Client: A lysine stands out on this target, a thioredoxin family protein from Chloroflexota: it sits on a helix, and two acidic loops of our starting nanobody lie close to it. Here are the two sequences.

Target: MTGKDRLKIDLLYFEGCPSWQEALSNLKTALLRKGVAAEIRPIRVEDEAQAAALRFNGSPSFQIDGRDWWPEERQGYPLCCRVYPTQAGLRGAPGVEMLQAKLDEILL

Starting nanobody: QVQLQESGGGLVQAGGSLRLSCAASGNTSSIDVYGWYRQAPGKEREFVAAISWSGSADYADSVKGRFTISRDNAKNTVYLQMNSLKPEDTAVYYCASDTLDYWGQGTQVTVSS

This is the structural model for those sequences.
Amino acid sequence: MTGKDRLKIDLLYFEGCPSWQEALSNLKTALLRKGVAAEIRPIRVEDEAQAAALRFNGSPSFQIDGRDWWPEERQGYPLCCRVYPTQAGLRGAPGVEMLQAKLDEILL
Amino acid sequence: QVQLQESGGGLVQAGGSLRLSCAASGNTSSIDVYGWYRQAPGKEREFVAAISWSGSADYADSVKGRFTISRDNAKNTVYLQMNSLKPEDTAVYYCASDTLDYWGQGTQVTVSS
């Protein structure tokens, strides 16, 4: 990836869910593993109206072009924490390996 | 606005050790994760290791158990301790920032058999 064609990754988060900082570090690590330059845009979700507009699936979430990396069918978009099934068990952030696998799919 | 400078490369016999340093200067407060990469002649640059500001480390499978990444946040310096070196570790080693916007000039590591 060179020049102006960098991936633009939105990291949506709710301040009440503390794992978003770990998620950001894990994403940066996954990008380094892949050798991929990206623009990461942290987006603080402050209320339920904004969550609905962004189709926020809980904190933290990752989107490219408004599309969630792990799509879910939801009955609403409450301000809540998201749970990820990592190798270390259920966690509030995806692991580096999970993010790396998703990046592989996106870059195909 | 960020400068990265590697040092510590050289010639070493197989089984030996080297310690690389990457000194960061400039506006470094926005950088969370640093990485080490290497590029052997005729090959693509490959990931070696990464470390976050909190000390969480990640390694390529080919170096795990032999290489250790560390950092001294007070000195804005990242280290790569390379033990049990093999001829296939011969490469130019580069330090990079987490956005891949900033790279060092590289330091040559040559491992003779």
């Amino acid at each position: 990836m060179t020049g102006k064609d960098r991936l633009k990754i939105d990291l949506l988060y709710f301040e009440g869910c503390p794992s978003w900082q770990e998620a950001l570090s894990n994403l940066k690590t996954a990008l380094l593993r892949k050798g991929v330059a990206a623009e990461i845009r942290p987006i603080r979700v402050e209320d339920e109206a904004q969550a609905a507009a962004l189709r926020f699936n809980g904190s933290p979430s990752f989107q490219i072009d408004g599309r969630d990396w792990w799509p879910e069918e939801r009955q609403g978009y409450p301000l809540c924490c998201r749970v990820y099934p990592t190798q270390a068990g259920l966690r509030g952030a995806p692991g580096v390996e999970m993010l790396q696998a998703k990046l592989d799919e996106i870059l195909l | 606005q960020v400068q990265l400078q590697e040092s510590g490369g050289g010639l070493v016999q197989a089984g030996g050790s080297l310690r690389l340093s990457c000194a960061a200067s400039g506006n470094t407060s926005s950088i969370d994760v640093y990485g080490w990469y290497r590029q052997a002649p005729g090959k693509e640059r490959e990931f070696v290791a990464a470390i976050s500001w909190s000390g969480s480390a990640d390694y390529a499978d080919s170096v795990k158990g032999r290489f250790t990444i560390s950092r001294d946040n007070a000195k804005n310096t990242v280290y790569l301790q390379m033990n049990s070196l093999k001829p296939e570790d011969t490469a130019v080693y580069y330090c990079a920032s987490d956005t891949l916007d900033y790279w060092g000039q590289g330091t040559q590591v040559t491992v003779s058999s």

Which contacts matter at the outset?

Consultant: Counting straight along each chain, the lysine is the target's Lys28. The binder's Asp98, in CDR3, forms a salt bridge with it, and Asp32, in CDR1, packs on it and hydrogen-bonds to the target's Ser25. Asp58, in CDR2, pairs with Arg33, and Asp101 with Arg6. Leu100 covers a greasy patch from Leu32 to Ala37. Bear in mind that the structures and the better-or-worse calls all come from computation; no binding has been measured.

Client: Take Asp98→Glu first. The aspartate packs on Lys28 and forms the salt bridge. Should this swap be avoided?

Consultant: No, it is predicted to improve binding, and the mutant becomes the best design so far. Glu98 keeps both the packing and the salt bridge, so the contacts don't explain the gain. Perhaps the longer acid simply suits the lysine better.

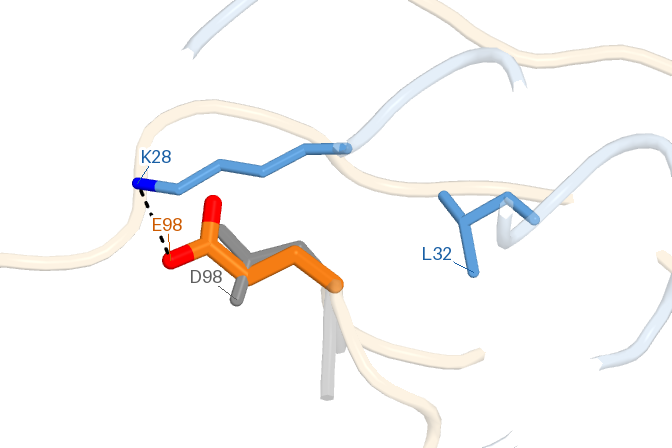
Asp98→Glu, with the old side chain in gray, the new one in orange and the target's Lys28 and Leu32 in blue. Each close-up shows one of several predicted models, with close polar atoms joined by dashes; the text goes by what most predictions agree on, which may be fewer bonds.

Client: Next, Asp32→Asn + Ser52→Arg. Asp32 hydrogen-bonds to the target's Ser25, while Ser52, in CDR2, only grazes that serine. Should I expect the pair to leave binding intact, or change it?

Consultant: Change it, much for the worse by prediction, so the best design stays put. The model no longer places either new side chain with confidence. Asn32 gives up a negative charge in a lysine's neighborhood, which may contribute, but the two swaps can't be separated.

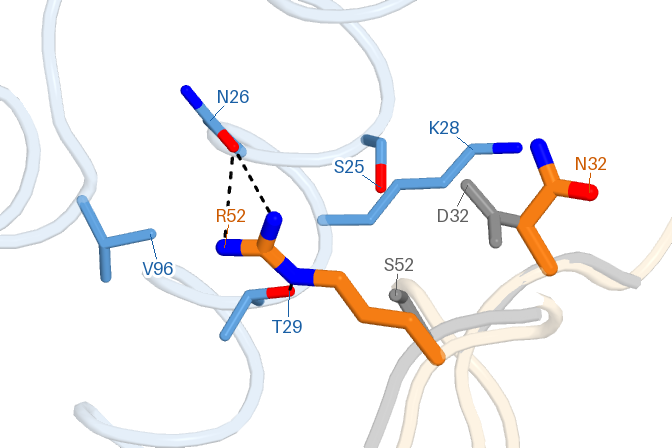
Asp32→Asn and Ser52→Arg, near the target's Ser25, Asn26, Lys28, Thr29 and Val96.

Client: And Asp32→Asn + Ser52→Thr + Asp58→Asn? Asp32 and Ser52 touch Ser25 as before, and Asp58 packs on Thr29 and Arg33, with a salt bridge to the arginine. If these were the only differences from the best design so far, would binding remain the same?

Consultant: No, it is expected to fall sharply, and nothing is carried forward. Again no reliable placement emerges for the new residues. Asn32 is common to this mutant and the previous one, so its missing charge is a plausible factor, though not an isolated one.

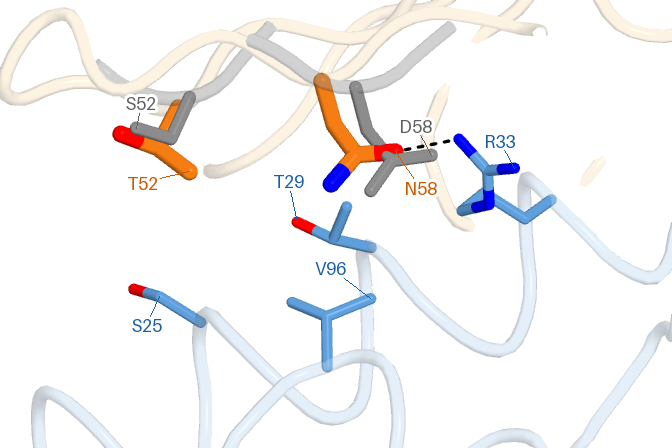
Ser52→Thr and Asp58→Asn, near the target's Ser25, Thr29, Arg33 and Val96.

Client: Now Asp58→Asn + Tyr59→Pro. Asp58 has the contacts I just described, and Tyr59 hydrogen-bonds to Arg33 through its backbone. Should this pair be avoided?

Consultant: No, predicted binding improves, and this is the new best design so far. Asn58 still packs on Thr29 and Arg33, with a hydrogen bond replacing the salt bridge, and Pro59 keeps the backbone bond. A polar amide can evidently stand in for the acid in this model, but the gain belongs to the pair.

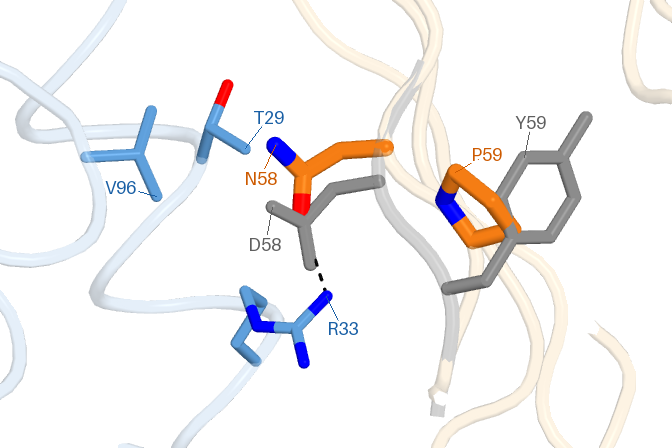
Asp58→Asn and Tyr59→Pro, beside the target's Thr29, Arg33 and Val96.

Client: Consider Glu98→Met, alone. The glutamate packs on Lys28 and holds the salt bridge. Does binding stay intact, or change?

Consultant: It changes, much for the worse in the predictions, and the best design is unchanged. The interface can't be modelled with confidence. Methionine is similar in length but uncharged, so the likely loss is the charge pairing with Lys28.

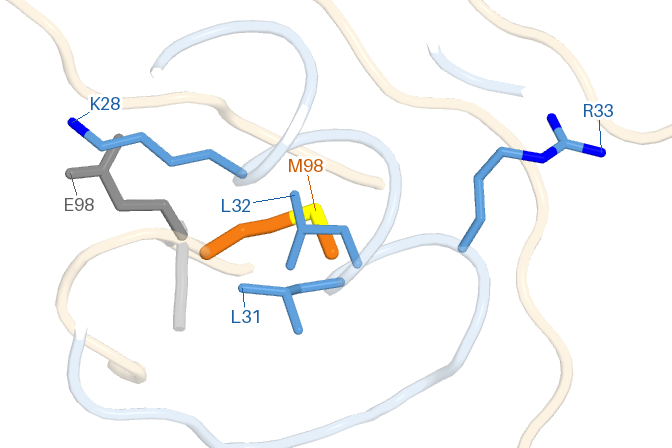
Glu98→Met laid onto the earlier design's pose, with the target's Lys28, Leu31, Leu32 and Arg33.

Client: Then Ser52→Lys + Asn58→Tyr + Leu100→Phe. Ser52 grazes Ser25; Asn58 packs on Thr29 and Arg33 and hydrogen-bonds to the arginine; Leu100 packs on Leu32, Gly35 and Val36. With only these differences, would binding remain the same?

Consultant: No, it is predicted to increase, and the triple mutant becomes the best design so far. Lys52 packs on Ser25 and Asn26 and hydrogen-bonds to Asn26. Tyr58 packs on Thr29, Arg33 and Val96, and Phe100 adds Ala37 to leucine's contacts. The binder's Tyr37 gains a hydrogen bond to Gly35's backbone, while Pro59 loses its bond to Arg33. Larger side chains probably cover more of the target, but no single swap earns the credit.

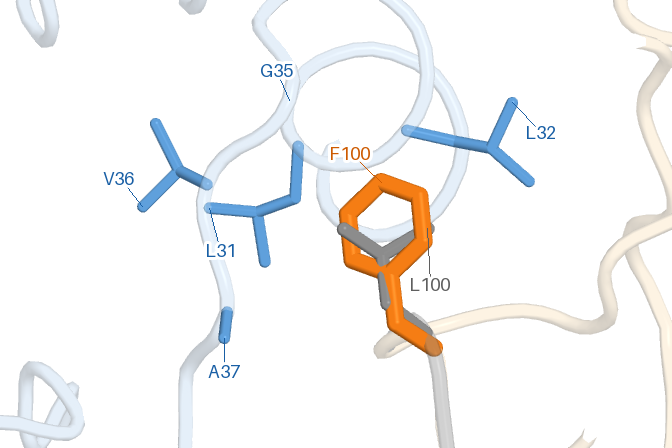
Leu100→Phe, against the target's Leu31, Leu32, Gly35, Val36 and Ala37.

Client: What about Ser30→Asn + Glu98→Leu + Phe100→Ser? Ser30 merely brushes Lys28, Glu98 pairs with it, and Phe100 packs on Leu32, Gly35, Val36 and Ala37. Should they be avoided?

Consultant: Yes, predicted binding drops heavily, and the best design stands. None of the new side chains is placed reliably. Leu98, like methionine before it, can't pair with the lysine, which probably hurts, though the other swaps may share the blame.

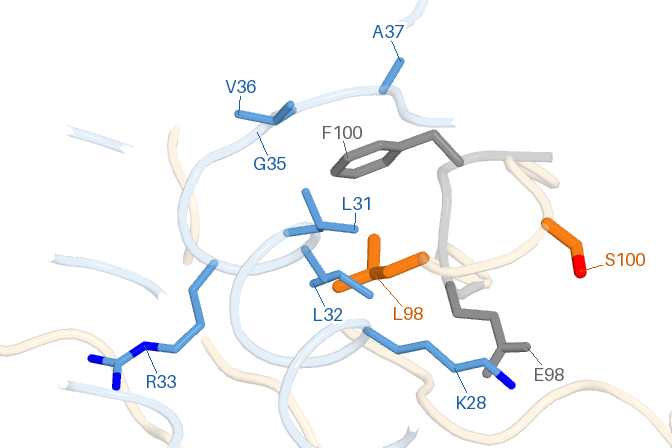
Glu98→Leu and Phe100→Ser laid onto the earlier design's pose, with the target's Lys28, Leu31, Leu32, Arg33, Gly35, Val36 and Ala37.

Client: Asp32→Gly + Ala96→Met, then. Asp32 bonds to Ser25, and Ala96, in CDR3, lightly touches Leu32. Intact or changed?

Consultant: Changed, with a large predicted loss, so neither swap is kept. The model is unsure of the new arrangement. Glycine has no side chain with which to hold Ser25, a likely part of the problem, but the methionine's share is unknown.

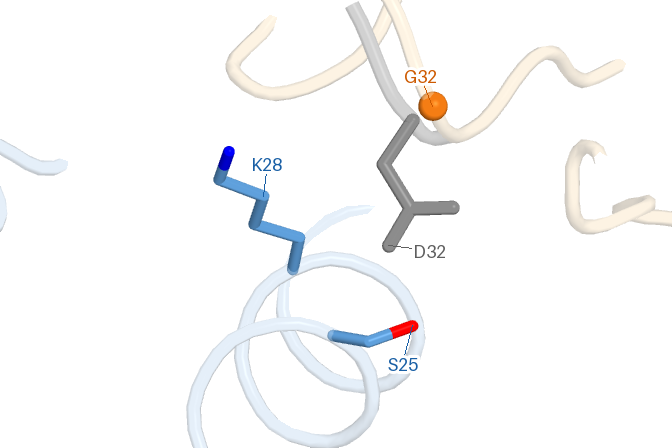
Asp32→Gly, near the target's Ser25 and Lys28.

Client: Phe100→Val, by itself? The phenylalanine packs on Leu32, Gly35, Val36 and Ala37. Would binding remain the same?

Consultant: No, it is predicted to decrease, though not drastically, and Phe100 stays. Val100 touches the same four residues. Elsewhere, Phe47 loses Leu32, Lys52 its packing on Asn26, and Tyr58 its packing on Arg33, while Val33 gains Thr29 and Leu32. Valine is smaller, so it probably fills the greasy patch less well.

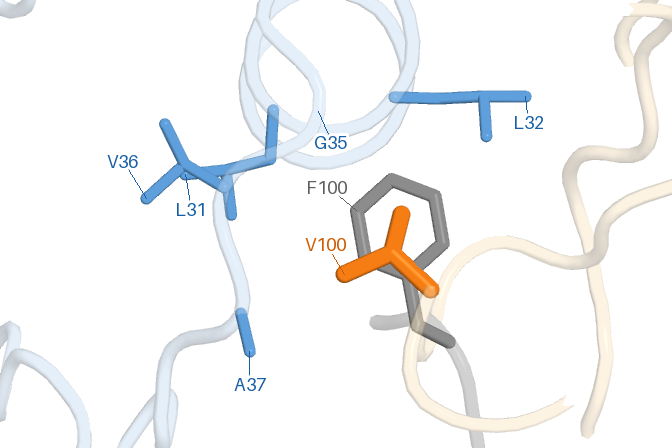
Phe100→Val, against the target's Leu31, Leu32, Gly35, Val36 and Ala37.

Client: Let me pair Tyr58→Asn + Glu98→Asn. Tyr58 packs on Thr29, Arg33 and Val96, and Glu98 pairs with Lys28. Should I avoid this?

Consultant: Yes, a steep drop is predicted, and the best design is retained. No trustworthy placement comes out for either asparagine. Asn98 is neutral and can't form the salt bridge, a probable cause; Asn58 did feature in an earlier best design, but on a different background.

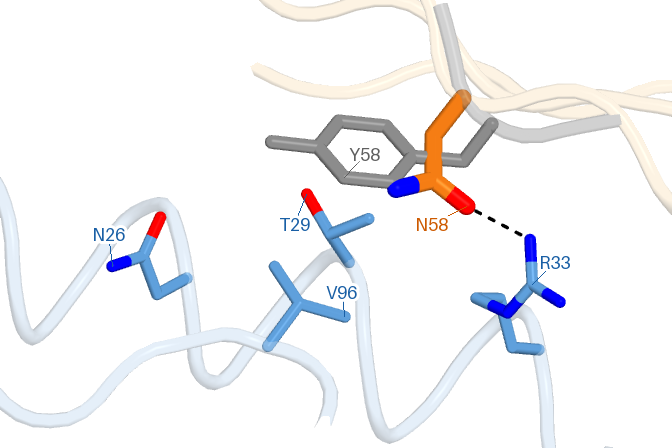
Tyr58→Asn, near the target's Asn26, Thr29, Arg33 and Val96.

Client: Tyr34→His is a quieter spot: this CDR1 tyrosine only skims Leu32. Does binding stay intact?

Consultant: No, it changes for the worse by prediction, though less severely than in the pair before, and Tyr34 is kept. His34 skims Leu32 just as lightly, and Val33 even gains a contact with Thr29. The contacts don't explain the loss.

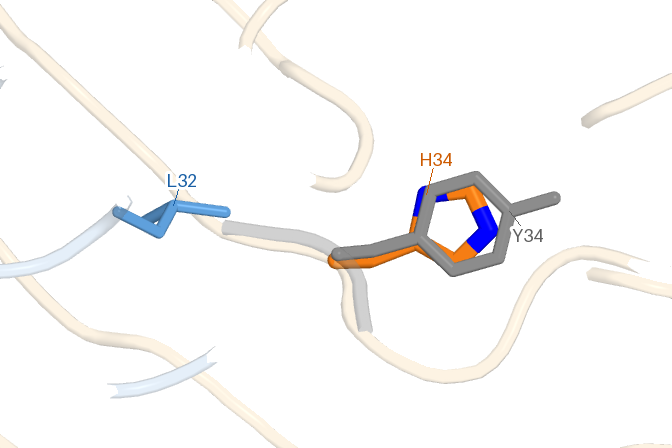
Tyr34→His, beside the target's Leu32.

Client: Val33→Glu + Ser97→Asn. Val33 packs on Lys28, and Ser97, in CDR3, barely reaches Leu32. Would the mutant bind as before?

Consultant: No, binding is expected to fall a long way, and the best design holds. The model can't settle the new residues. An extra acid near a lysine might sound helpful, yet it doesn't rescue this mutant, and the contacts can't say which swap does the harm.

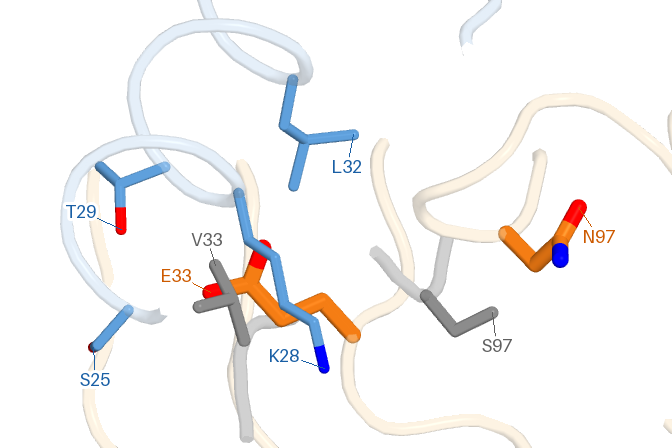
Val33→Glu and Ser97→Asn, near the target's Ser25, Lys28, Thr29 and Leu32.

Client: Tyr58→Arg + Ala96→Gly? Tyr58 packs on Thr29, Arg33 and Val96, and Ala96 lightly touches Leu32. Is this one to avoid?

Consultant: Yes, the predicted loss is large, and Tyr58 and Ala96 remain. Confidence in the modelled interface is lost. Arg58 would bring a positive charge toward the target's own Arg33, and like charges repel, which may be part of the reason.

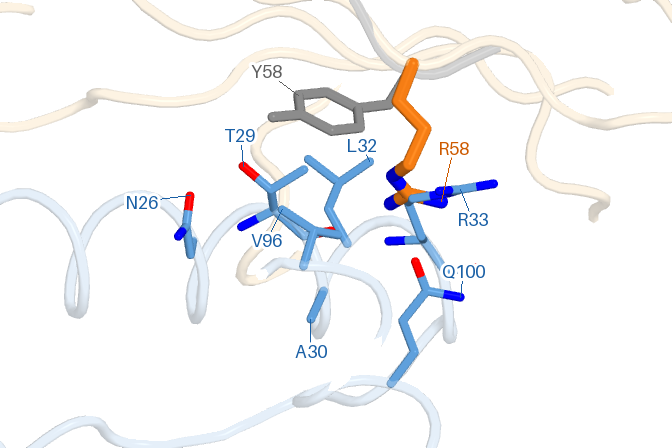
Tyr58→Arg laid onto the earlier design's pose, with the target's Asn26, Thr29, Arg33 and Val96 among the residues drawn.

Client: Now Asp32→Lys + Gly35→Ser + Lys52→Asp. Asp32 bonds to Ser25, Gly35 of the binder grazes Leu32, and Lys52 packs on Ser25 and Asn26 with a hydrogen bond to Asn26. Intact or changed?

Consultant: Changed, far for the worse in the predictions, and none of the three is adopted. Their positions can't be modelled reliably. Lys32 puts a positive charge where a negative one faced a basic neighborhood, a likely but unisolated cause.

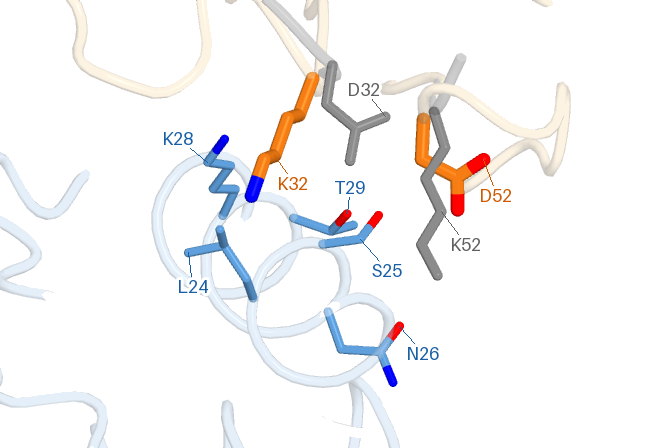
Asp32→Lys and Lys52→Asp laid onto the earlier design's pose, with the target's Leu24, Ser25, Asn26, Lys28 and Thr29.

Client: Val33→Thr + Lys52→Ser + Phe100→Leu. Val33 packs on Lys28, Lys52 holds Ser25 and Asn26, and Phe100 covers Leu32 through Ala37. Does binding remain the same?

Consultant: No, a large decrease is predicted, and the best design doesn't move. Thr33 touches Lys28, Thr29 and Leu32, but Ser52 only grazes Ser25, and Leu100 keeps just Gly35 and Val36. Tyr37 also loses its bond to Gly35's backbone. The smaller side chains at 52 and 100 probably reach less of the target.

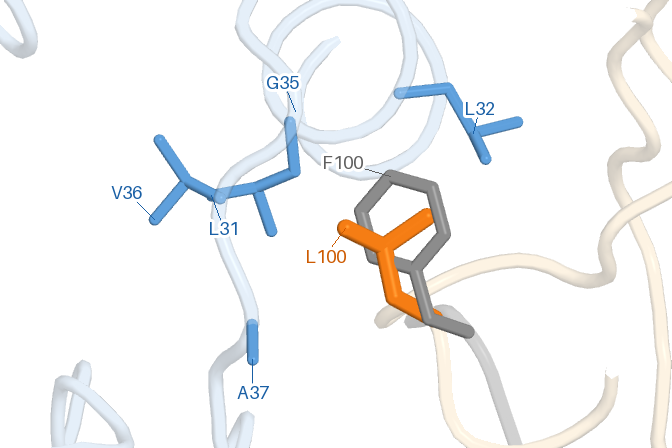
Phe100→Leu, against the target's Leu31, Leu32, Gly35, Val36 and Ala37.

Client: Tyr58→Trp + Thr99→Asp. Tyr58 packs on Thr29, Arg33 and Val96; Thr99 packs on Ile40 and hydrogen-bonds to Arg6 through its backbone. Should these be avoided?

Consultant: Yes, predicted binding drops badly, so both original residues stay. Trp58 keeps all of tyrosine's contacts, and Asp99 keeps the backbone bond but loses Ile40. Tyr37's bond to Gly35 goes too. A charged side chain suits greasy Ile40 poorly, which may matter, but tryptophan isn't cleared.

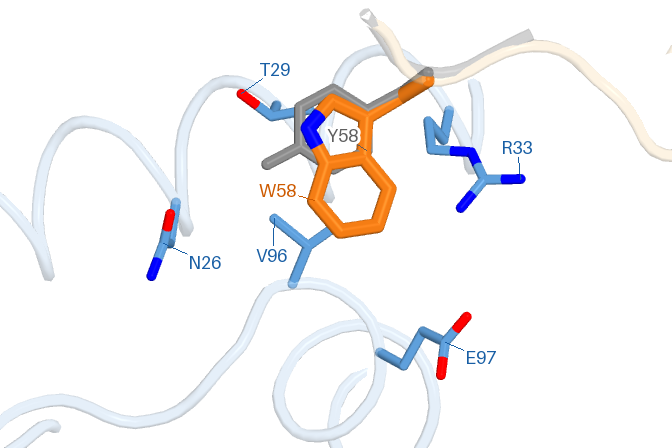
Tyr58→Trp, near the target's Asn26, Thr29, Arg33, Val96 and Glu97.

Client: Asp32→Gln on its own, where the aspartate bonds to Ser25. Does binding stay intact?

Consultant: No, it changes greatly for the worse by prediction, and Asp32 is retained. The model finds no dependable interface. Glutamine is polar but neutral, so the lost negative charge is the likeliest reason.

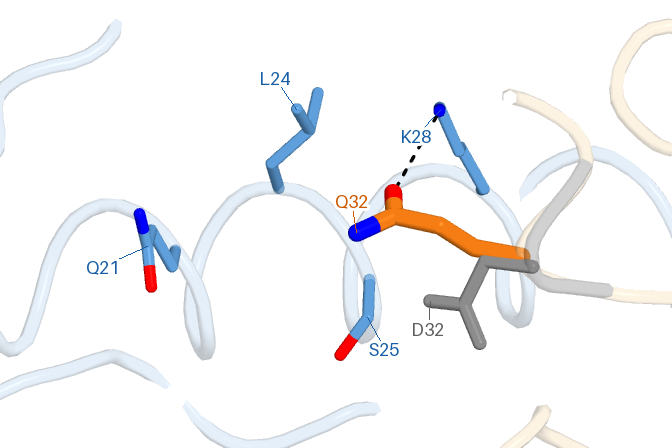
Asp32→Gln, near the target's Gln21, Leu24, Ser25 and Lys28.

Client: Lys52→Ser + Glu98→Asp. Lys52 packs on Ser25 and Asn26 and bonds to Asn26; Glu98 pairs with Lys28. Would binding hold?

Consultant: No, it is predicted to decrease strongly, and the best design is kept. Asp98 preserves the packing and salt bridge, but Ser52 only grazes Ser25 and Thr29, and Tyr37 loses its bond to Gly35. Serine is too short to replace lysine's contacts, a probable factor in a joint result.

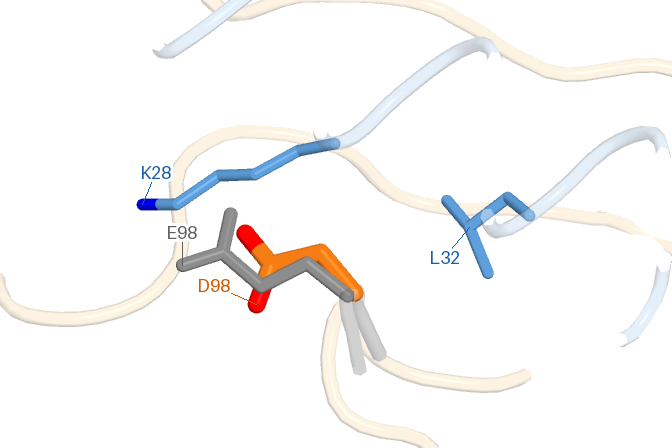
Glu98→Asp, beside the target's Lys28 and Leu32.

Client: And Tyr58→Phe + Glu98→Asp? Tyr58 packs on Thr29, Arg33 and Val96, and Glu98 pairs with Lys28 as before. Avoid them?

Consultant: Yes, a large predicted loss again, with neither swap accepted. Phe58 keeps Thr29 and Val96 but not Arg33, and Asp98 keeps its salt bridge. Phenylalanine lacks tyrosine's polar hydroxyl, which may count beside an arginine, but the shorter acid could be costly too.

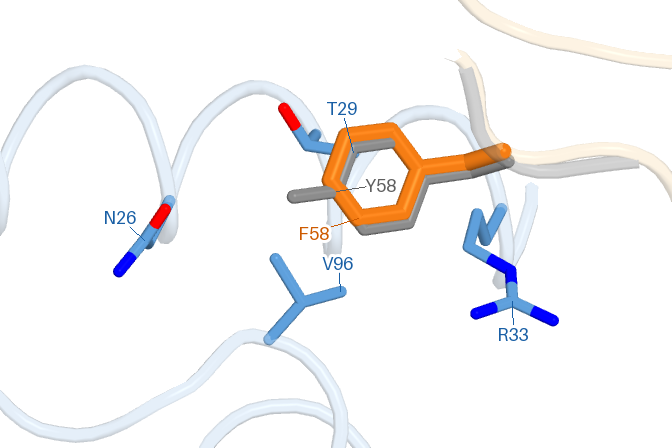
Tyr58→Phe, near the target's Asn26, Thr29, Arg33 and Val96.

Client: So which design comes out on top?

Consultant: The triple mutant with Lys52, Tyr58 and Phe100, which also carries Pro59 and Glu98. It is predicted to bind far better than the starting nanobody.

Final design: QVQLQESGGGLVQAGGSLRLSCAASGNTSSIDVYGWYRQAPGKEREFVAAIKWSGSAYPADSVKGRFTISRDNAKNTVYLQMNSLKPEDTAVYYCASETFDYWGQGTQVTVSS

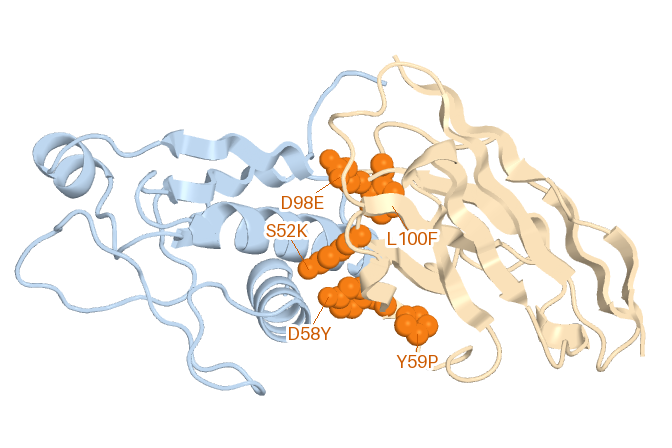
The whole final complex, with the target in pale blue, the binder in pale orange and the side chains that differ from the start as orange spheres.

Client: What does this target want from a binder?

Consultant: The predictions favor acids facing its basic residues. Position 98 wants a negative charge for Lys28: methionine alone costs a great deal, and glutamate beats aspartate in the one direct comparison. Position 32 wants aspartate; glutamine alone is very damaging, and every mutant that replaces Asp32 fares badly.

Position 100 wants a large hydrophobic side chain over Leu32, Gly35, Val36 and Ala37. Phenylalanine is favored over valine; leucine is less certain, since it is never compared alone. At 58, tyrosine belongs to the best design, but asparagine served earlier, and phenylalanine, tryptophan and arginine were tried only alongside other swaps. Lysine at 52, reaching Asn26, is likewise promising but unproven by itself.

Keep Tyr34, even though its contacts don't show why. Thr99 and Asp101 both hold Arg6, through backbone and side chain respectively; Asp101 is never varied, so its importance is only inferred. Above all, avoid neutralizing the acids at 32 and 98, or shrinking the side chain at 100.